Q: The target is an esterase from Microvirga aerophila, and the sequence used may be only one domain of it: MVTRMRRSHGVDPARIFITGLSAGGAMTAVMLATYPEVFAGGGIIAGLPFGAASDVRHVMAAMKKPRASTPQEWGDLVRSASAHTGRRPTVSIWHGTHDGTVAVANADALLSQWTNVHGLPEATFAQTVVAGHCRRTWLNKKGEVVVELTLIEGMGHGTPVRRTKAQASAGDAGPFMLDVGLSSSLHLARSWDLVSRRASSNRR
The binder is a 79-residue miniprotein, which starts as: DDDESSDVELVFVDDPGDPEFPLEVIFDDDDDDDDDDAEFLRLFFDDGRLFVGDSTISDEDDLEEFVQELRELVRRALS

Computed backbone of the complex, before any changes:
Amino acid sequence: MVTRMRRSHGVDPARIFITGLSAGGAMTAVMLATYPEVFAGGGIIAGLPFGAASDVRHVMAAMKKPRASTPQEWGDLVRSASAHTGRRPTVSIWHGTHDGTVAVANADALLSQWTNVHGLPEATFAQTVVAGHCRRTWLNKKGEVVVELTLIEGMGHGTPVRRTKAQASAGDAGPFMLDVGLSSSLHLARSWDLVSRRASSNRR
Amino acid sequence: DDDESSDVELVFVDDPGDPEFPLEVIFDDDDDDDDDDAEFLRLFFDDGRLFVGDSTISDEDDLEEFVQELRELVRRALS
Repeated sequence: MVTRMRRSHGVDPARIFITGLSAGGAMTAVMLATYPEVFAGGGIIAGLPFGAASDVRHVMAAMKKPRASTPQEWGDLVRSASAHTGRRPTVSIWHGTHDGTVAVANADALLSQWTNVHGLPEATFAQTVVAGHCRRTWLNKKGEVVVELTLIEGMGHGTPVRRTKAQASAGDAGPFMLDVGLSSSLHLARSWDLVSRRASSNRR
Repeated sequence: DDDESSDVELVFVDDPGDPEFPLEVIFDDDDDDDDDDAEFLRLFFDDGRLFVGDSTISDEDDLEEFVQELRELVRRALS
């Protein structure tokens, strides 16, 4: 329960989001499954589906190859984690196609899991290309994007970023911040309406 | 079969640096209409633990209470 945040910062519960990379991505899936009443949405970067493993040894195996499960089986794991019957969080899934640490098949398992949670067929999506990278979206009956998959072609294990000249001149981005000309954090913030639309259109 | 392996401890540290595997909780602070920036609390995983990183929450008592609420949510999710 985030009661203190709501009192101290005026936070609307429909405006709390969570995102993470790798182990943080796996934790993001856990929090979205377990607390759908707290989080409006999340971004899972190079992560694992909820319930992919029961302990540490199985985590290592799941990183290399998720178990074969149906969308219903993946979705049932999420539904069993909370008694919540209302709106479920939106999920944005990000993965590098050449990730040698967490296999990209885990993004496919996440997709199966969360499209099933939202009651949507996996095969029915809109597709676009953004900065040379494939993005697929699944819309609910209200026309809202509830599941999104962005695959970063050629990227290894990390968070996709777009560095400006000034940022590149200031030094390295860090070992898992990968400059591929597309920022996951900026996209997520825009999709969650957390930045000014007037300021973000062309003056950022 | 040690149940302690499923528990996650929250460890508060001063200035943990730039975490490699971040977990961020992001929220819209609407107590000021000209605030265009999101608020956040950054955490990171290391060896099955969650460490508290940097945050936009400047009041130390508010930050500690938020961290304790989040710690409890994480602990329940993994138990």
How does this starting design sit?

A: Two parts of the binder do most of the work. Its second strand lies along the target strand I16 to G20, with backbone hydrogen bonds from binder E24 to target T19, binder I26 to target F17, and binder D28 to target R15. Binder L23 reaches target I18, G24, M27 and T28, and binder F45, on the next strand, covers target A23 and M27. The binder's helix then crosses the target's M1, R4, M5, M31 and Y35. There, binder E65 forms a salt bridge with target R4, and binder L73 and A77 each make a backbone hydrogen bond to target Y35. All structures and binding effects described here come from computation, not from measurement.

Q: Round one makes three substitutions: I26L and D28E on the second strand, and A77V on the helix. How do they fare?

A: Together they underperform the starting design in silico, so it stays the reference. L26 keeps the old contacts with target F17 and L194. E28 keeps the salt bridge with target R15 but loses the backbone hydrogen bond and the touch on L194. V77 gains target V30 and loses its backbone bond to Y35. That lost pairing may contribute, but the trio can't be split into separate effects.

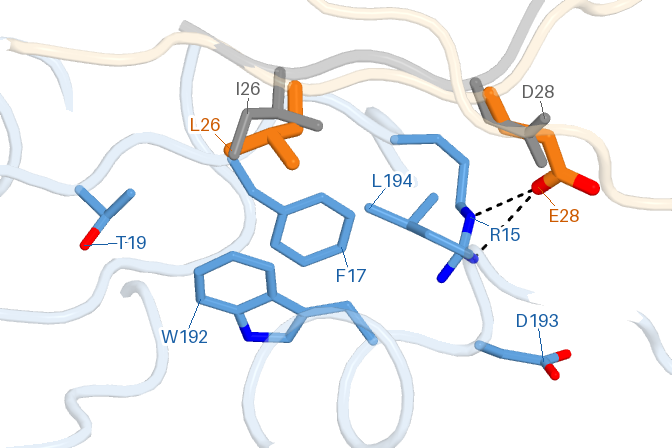
Close-up of I26L and D28E near target R15, F17 and L194, with the old side chains in gray, the new ones in orange and the target's residues in blue. Dashes in these pictures mark polar contacts in a single prediction; only those that persist from model to model count as bonds in the text.

Q: Next, P22K and L23V, neighbours on the second strand. What happens?

A: Computed binding goes down sharply, and the reference is unchanged. In the reference, binder P22 pairs with target L21 through the backbone, while L23 fills a nonpolar patch formed by target I18, M27 and their neighbours. With K22 and V23 the model finds no dependable placement, so there are no new contacts to read. Valine is smaller than leucine and may fill that patch less well, though K22 could equally be the cause.

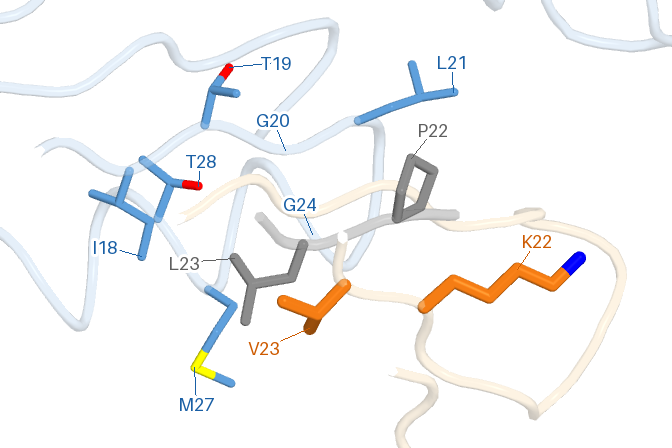
Close-up of L23V and P22K beside target I18, L21, G24 and M27.

Q: Round three pairs F27Y on the second strand with F66L on the helix. Does the pair help or hurt?

A: It hurts: predicted binding is weaker, and the reference holds. Binder F27 touches target V11 and I16, and Y27 keeps only I16. Binder F66 rests against target M5, whereas L66 meets M1 instead. Both changes trim nonpolar contact or move it, which may explain the drop, but neither was tested alone.

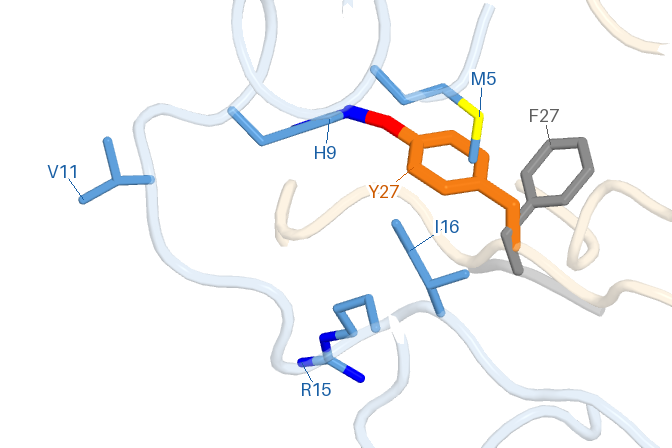
Close-up of F27Y near target V11 and I16.

Q: Now P22Y, D29N and E65P are made together. D29 is in a loop, and E65 is on the helix. What is the result?

A: The trio falls far below the reference in silico and is dropped. Binder P22 had its backbone bond to target L21, D29 only grazed target H9, and E65 held target R4 by a salt bridge. No trustworthy placement comes back. Proline carries no charge and fits poorly within helices, so P65 is a plausible culprit, but the round doesn't isolate it.

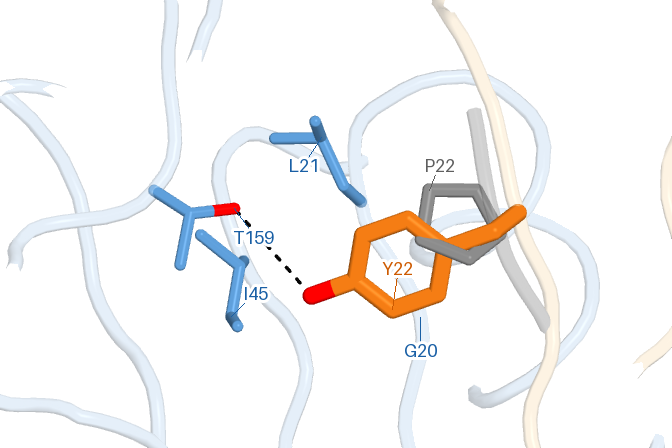
Close-up of P22Y near target G20 and L21.

Q: Round five puts aspartate at two positions on the second strand, E20D and P22D. How does that go?

A: Much worse: predicted binding is far weaker, and the reference stays put. Binder E20 lies against target F176, and P22 against target L21. E20D keeps the charge and only shortens the side chain, while P22D places a charge beside a leucine. The latter looks the less comfortable change, but with no reliable placement this remains a guess.

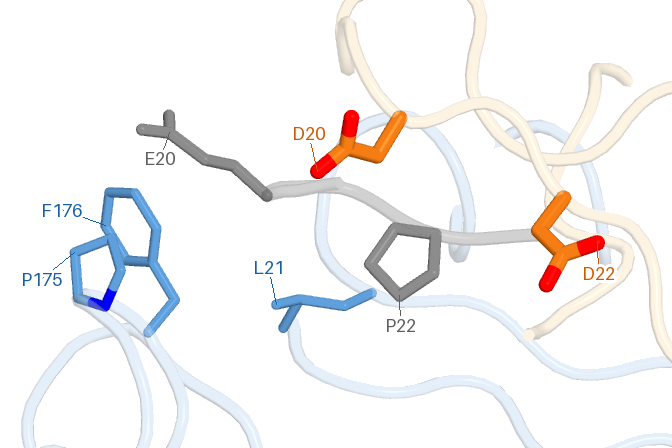
Close-up of P22D and E20D, with the variant laid onto the earlier design's pose, near target L21, P175 and F176.

Q: V13A, in a loop, and E39G, on the third strand, come next. Neither residue has a steady contact with the target. Do they matter?

A: They do: the pair outperforms the starting design in silico and becomes the new reference, so A13 and G39 are carried forward. Neither new residue touches the target steadily either, so direct contacts don't explain the gain. Which of the two is responsible is also unknown.

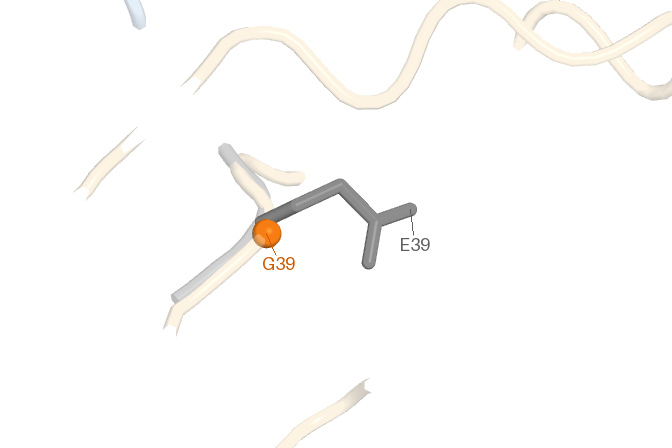
Close-up of E39G, with no target residue close enough to be drawn.

Q: On this reference, round seven makes F21I and F45L, replacing two phenylalanines. What do the predictions say?

A: Computed binding drops a long way, and the reference with A13 and G39 remains. Binder F21 touches target L21, S22, A23 and F176, while F45 covers target A23, G24 and M27. Both replacements are nonpolar but lack the aromatic ring, so lost coverage is a reasonable inference. The model gives no firm placement to check it against.

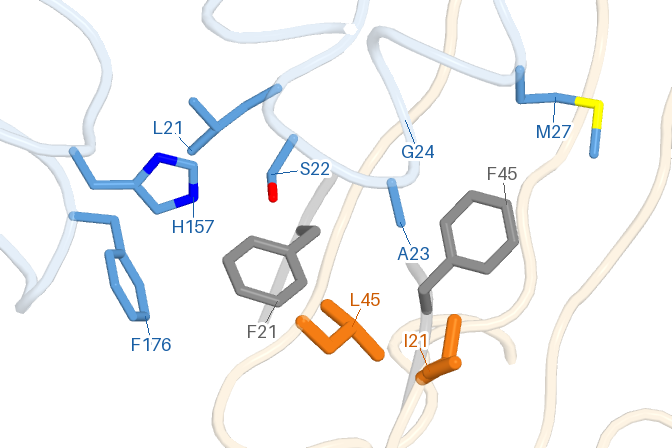
Close-up of F21I and F45L, with the variant laid onto the earlier design's pose, near target L21, A23, M27 and F176.

Q: Then P22S, E65R and V74T are tried as a set. How do they compare?

A: They underperform the reference by a wide margin and aren't kept. The clearest problem is charge: binder E65 pairs with target R4, and R65 would set positive against positive. V74T also puts a polar group where valine met target M27 and M31. Since the placement is unreliable and P22S came along too, the blame can't be assigned.

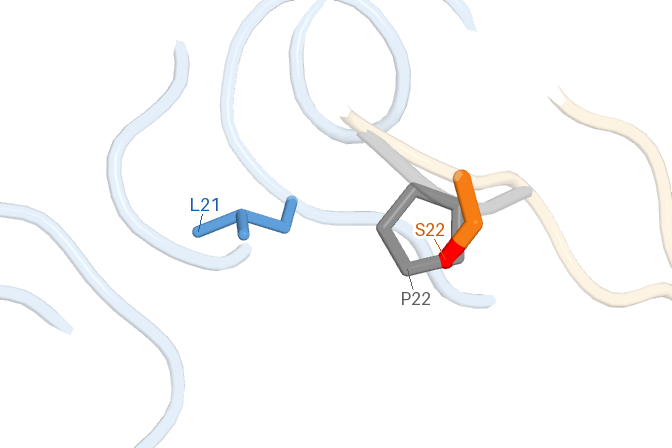
Close-up of P22S near target L21.

Q: Round nine stays on the helix with L73M and A77E. What changes?

A: Predicted binding is far weaker, so L73 and A77 remain. Here the contacts can be read. M73 reaches target M31, Y35 and V38 but loses M1, and E77 touches target V30 and T34 but loses Y35. Both backbone hydrogen bonds to target Y35 disappear. E77 is also bulkier than alanine and charged, which probably suits the spot beside V30 poorly.

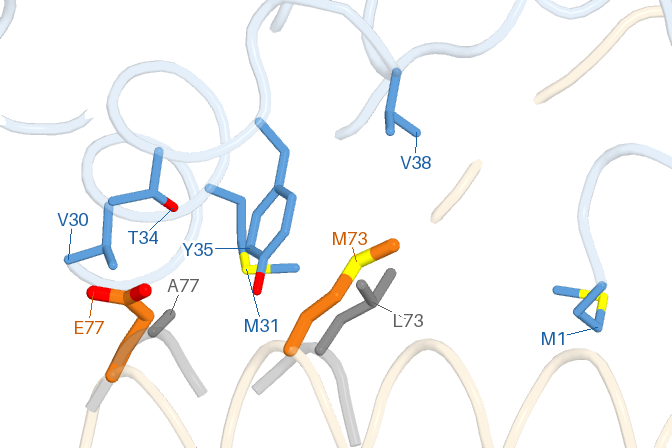
Close-up of L73M and A77E near target M1, V30, Y35 and V38.

Q: F21Y, D28Q and E69Q are next, two on the second strand and one on the helix. What is the verdict?

A: The set ranks below the reference, which is unchanged. Y21 keeps every target contact F21 had. Q28 gains a backbone hydrogen bond with target R15 but, being uncharged, gives up the salt bridge. Binder E69 had a side-chain hydrogen bond to the backbone of target M1, and Q69 only brushes target V2 and R6. The whole binder also shifts, so the losses at 28 and 69 are likely but unproven causes.

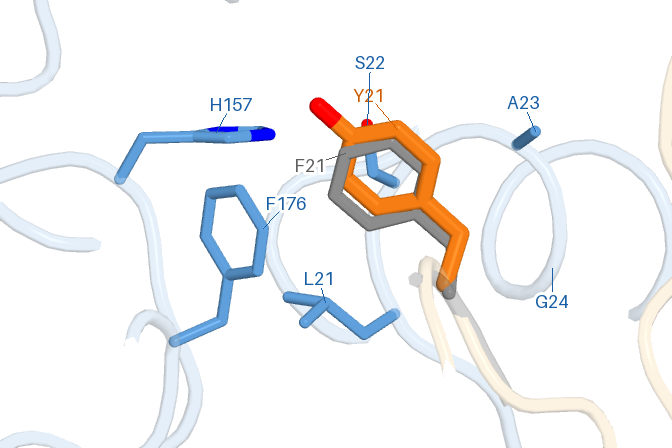
Close-up of F21Y near target L21, S22, A23 and F176.

Q: F66L returns, this time with R76K, also on the helix. Any difference?

A: Computed binding goes down again, and the reference keeps F66 and R76. The contacts hardly move: L66 still meets target M1 and M5, and K76 grazes target Y35 just as R76 did. The listed contacts therefore don't explain the loss. Leucine does lack phenylalanine's ring, which may count for something.

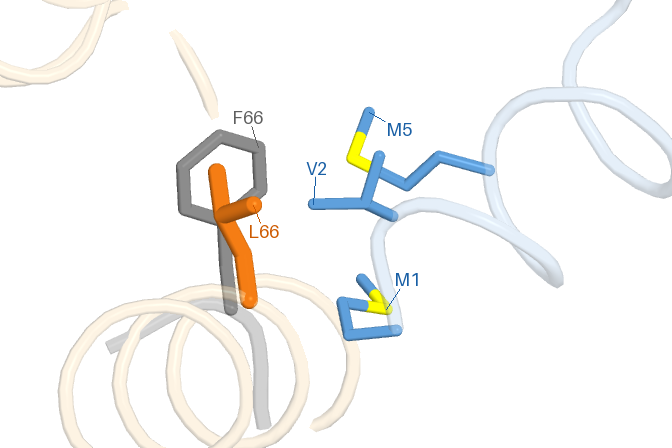
Close-up of F66L near target M1, V2 and M5.

Q: Round twelve makes F45H on the third strand and A77R on the helix. How do they do?

A: Badly: the pair sits far below the reference in silico and goes no further. Binder F45 covers target A23, G24 and M27, a largely nonpolar surface, and histidine is more polar. R77 is much larger than alanine and charged. Either could upset the fit, and the model settles on no dependable placement.

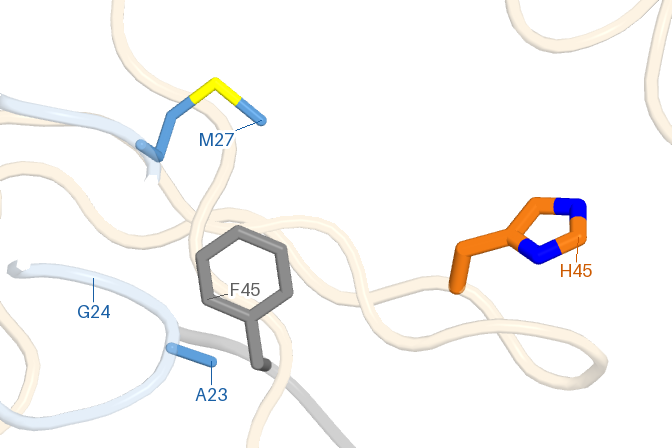
Close-up of F45H, with the variant laid onto the earlier design's pose, near target A23, G24 and M27.

Q: What about F21V with R76M?

A: Predicted binding is weaker, so both original residues stay. V21 still touches target L21, S22 and A23 but no longer reaches F176, as might be expected of a smaller side chain. M76 grazes target Y35 much as R76 did, though it gives up the positive charge. The lost F176 contact is the visible difference, not a proven cause.

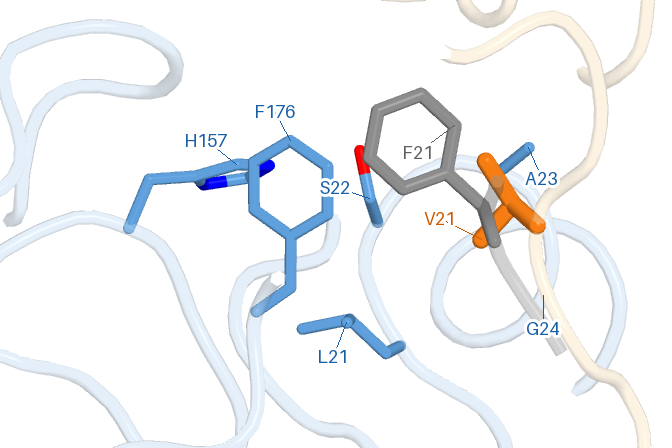
Close-up of F21V near target L21, S22, A23 and F176.

Q: Round fourteen shrinks two side chains, F45V and L73A. What follows?

A: A large fall in computed binding, and the reference stands. Binder F45 loses bulk over target A23, G24 and M27, and binder L73 loses bulk beside target M1 and Y35. Less nonpolar surface at both ends is the simplest inference. No reliable placement emerges, so the two effects can't be separated.

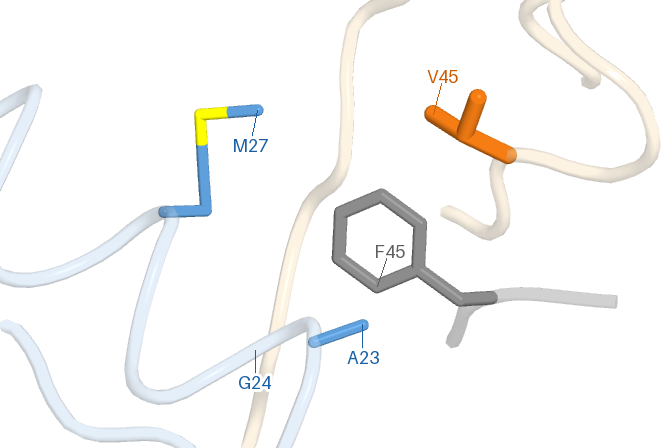
Close-up of F45V, with the variant laid onto the earlier design's pose, near target A23, G24 and M27.

Q: D28F, F66M and R76A are combined next. Where do they land?

A: Far below the reference, which is kept. F28 gains a backbone hydrogen bond with target R15 and still touches it, but an uncharged ring can't form the salt bridge D28 had. M66 swaps target M1 for H9 while keeping M5, and A76 still grazes Y35. The lost charge pair is the most obvious cost, though three changes are mixed here.

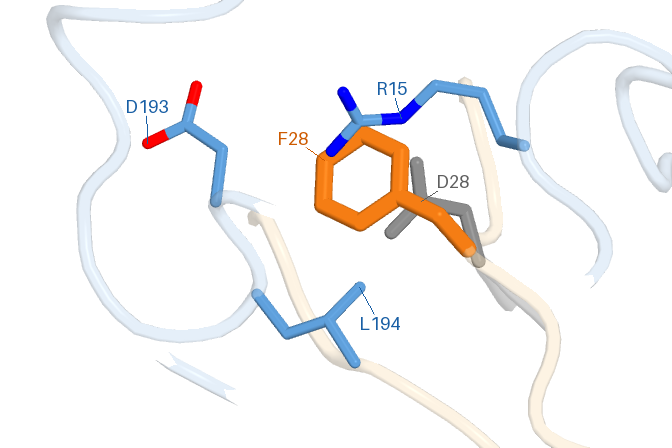
Close-up of D28F near target R15, D193 and L194.

Q: Now I26L and D28E reappear, joined by P22H instead of A77V. What is the outcome?

A: This trio outperforms the reference in silico and replaces it, so H22, L26 and E28 join A13 and G39. H22 gives up the backbone bond to target L21 and only skims G20 and G24. L26 keeps its bond to target F17 and gains L194. E28 keeps the salt bridge with target R15, despite sitting near the like-charged D12. The binder shifts too: F21 gains target M27, D36 gains S196 and L73 gains F39, while F45 loses M27. The better fit may come from that shift as a whole; no single substitution can take the credit.

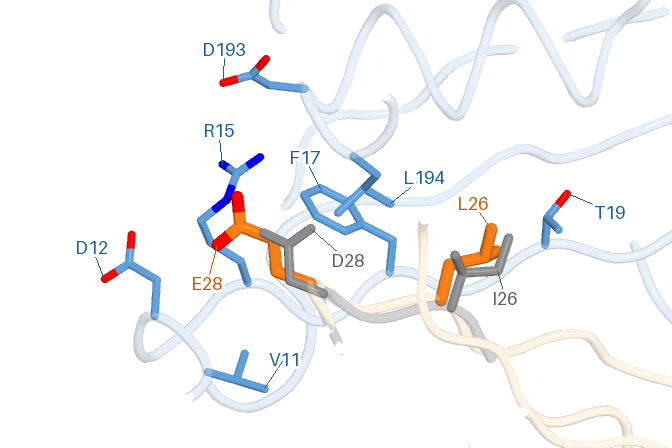
Close-up of I26L and D28E near target D12, R15, F17 and L194.

Q: Which design ends up best overall?

A: The one from that round, carrying V13A, P22H, I26L, D28E and E39G. Its predicted binding is far stronger than the starting design's, and its modelled interface is confident. Its sequence is: DDDESSDVELVFADDPGDPEFHLEVLFEDDDDDDDDDAGFLRLFFDDGRLFVGDSTISDEDDLEEFVQELRELVRRALS

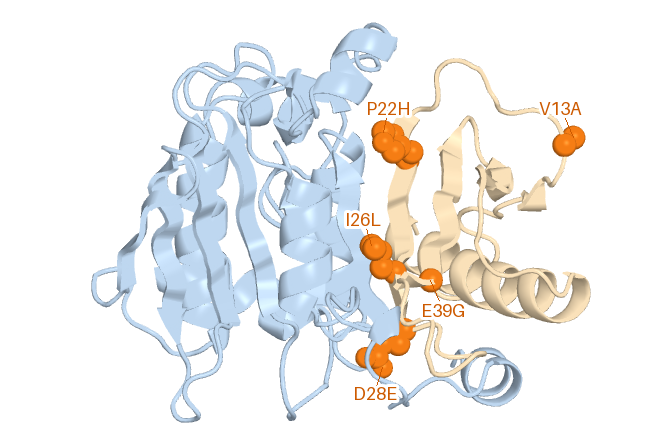
The whole final complex, with the target in pale blue, the binder in pale orange and the side chains that differ from the start as orange spheres.

Q: So what does this target want from a binder?

A: The predictions favor a second strand that pairs with the target's I16 to G20 strand and carries nonpolar side chains at 23 and 26. Leucine serves at both, and isoleucine also works at 26. At 28 they favor a negative charge facing target R15: D and E both appear in leading designs, while the sets containing Q or F rank lower.

Around target A23, G24 and M27, they favor phenylalanine at 45; every set with L, H or V there falls far behind. Phenylalanine also holds its place at 21 and 66, though those replacements never came alone.

On the helix, they favor E65 opposite target R4, leucine at 73 and a small alanine at 77 beside target Y35. Sets that enlarge 77 to V, E or R all lose.

Position 22 stays open: H appears in the best design, while sets with K, Y, D or S do far worse, always with other changes alongside. What to avoid, then, is positive charge facing R4, loss of the negative charge facing R15, and smaller or polar replacements for F45. Residues away from the interface deserve attention too, since V13A and E39G improved the prediction without steady target contact.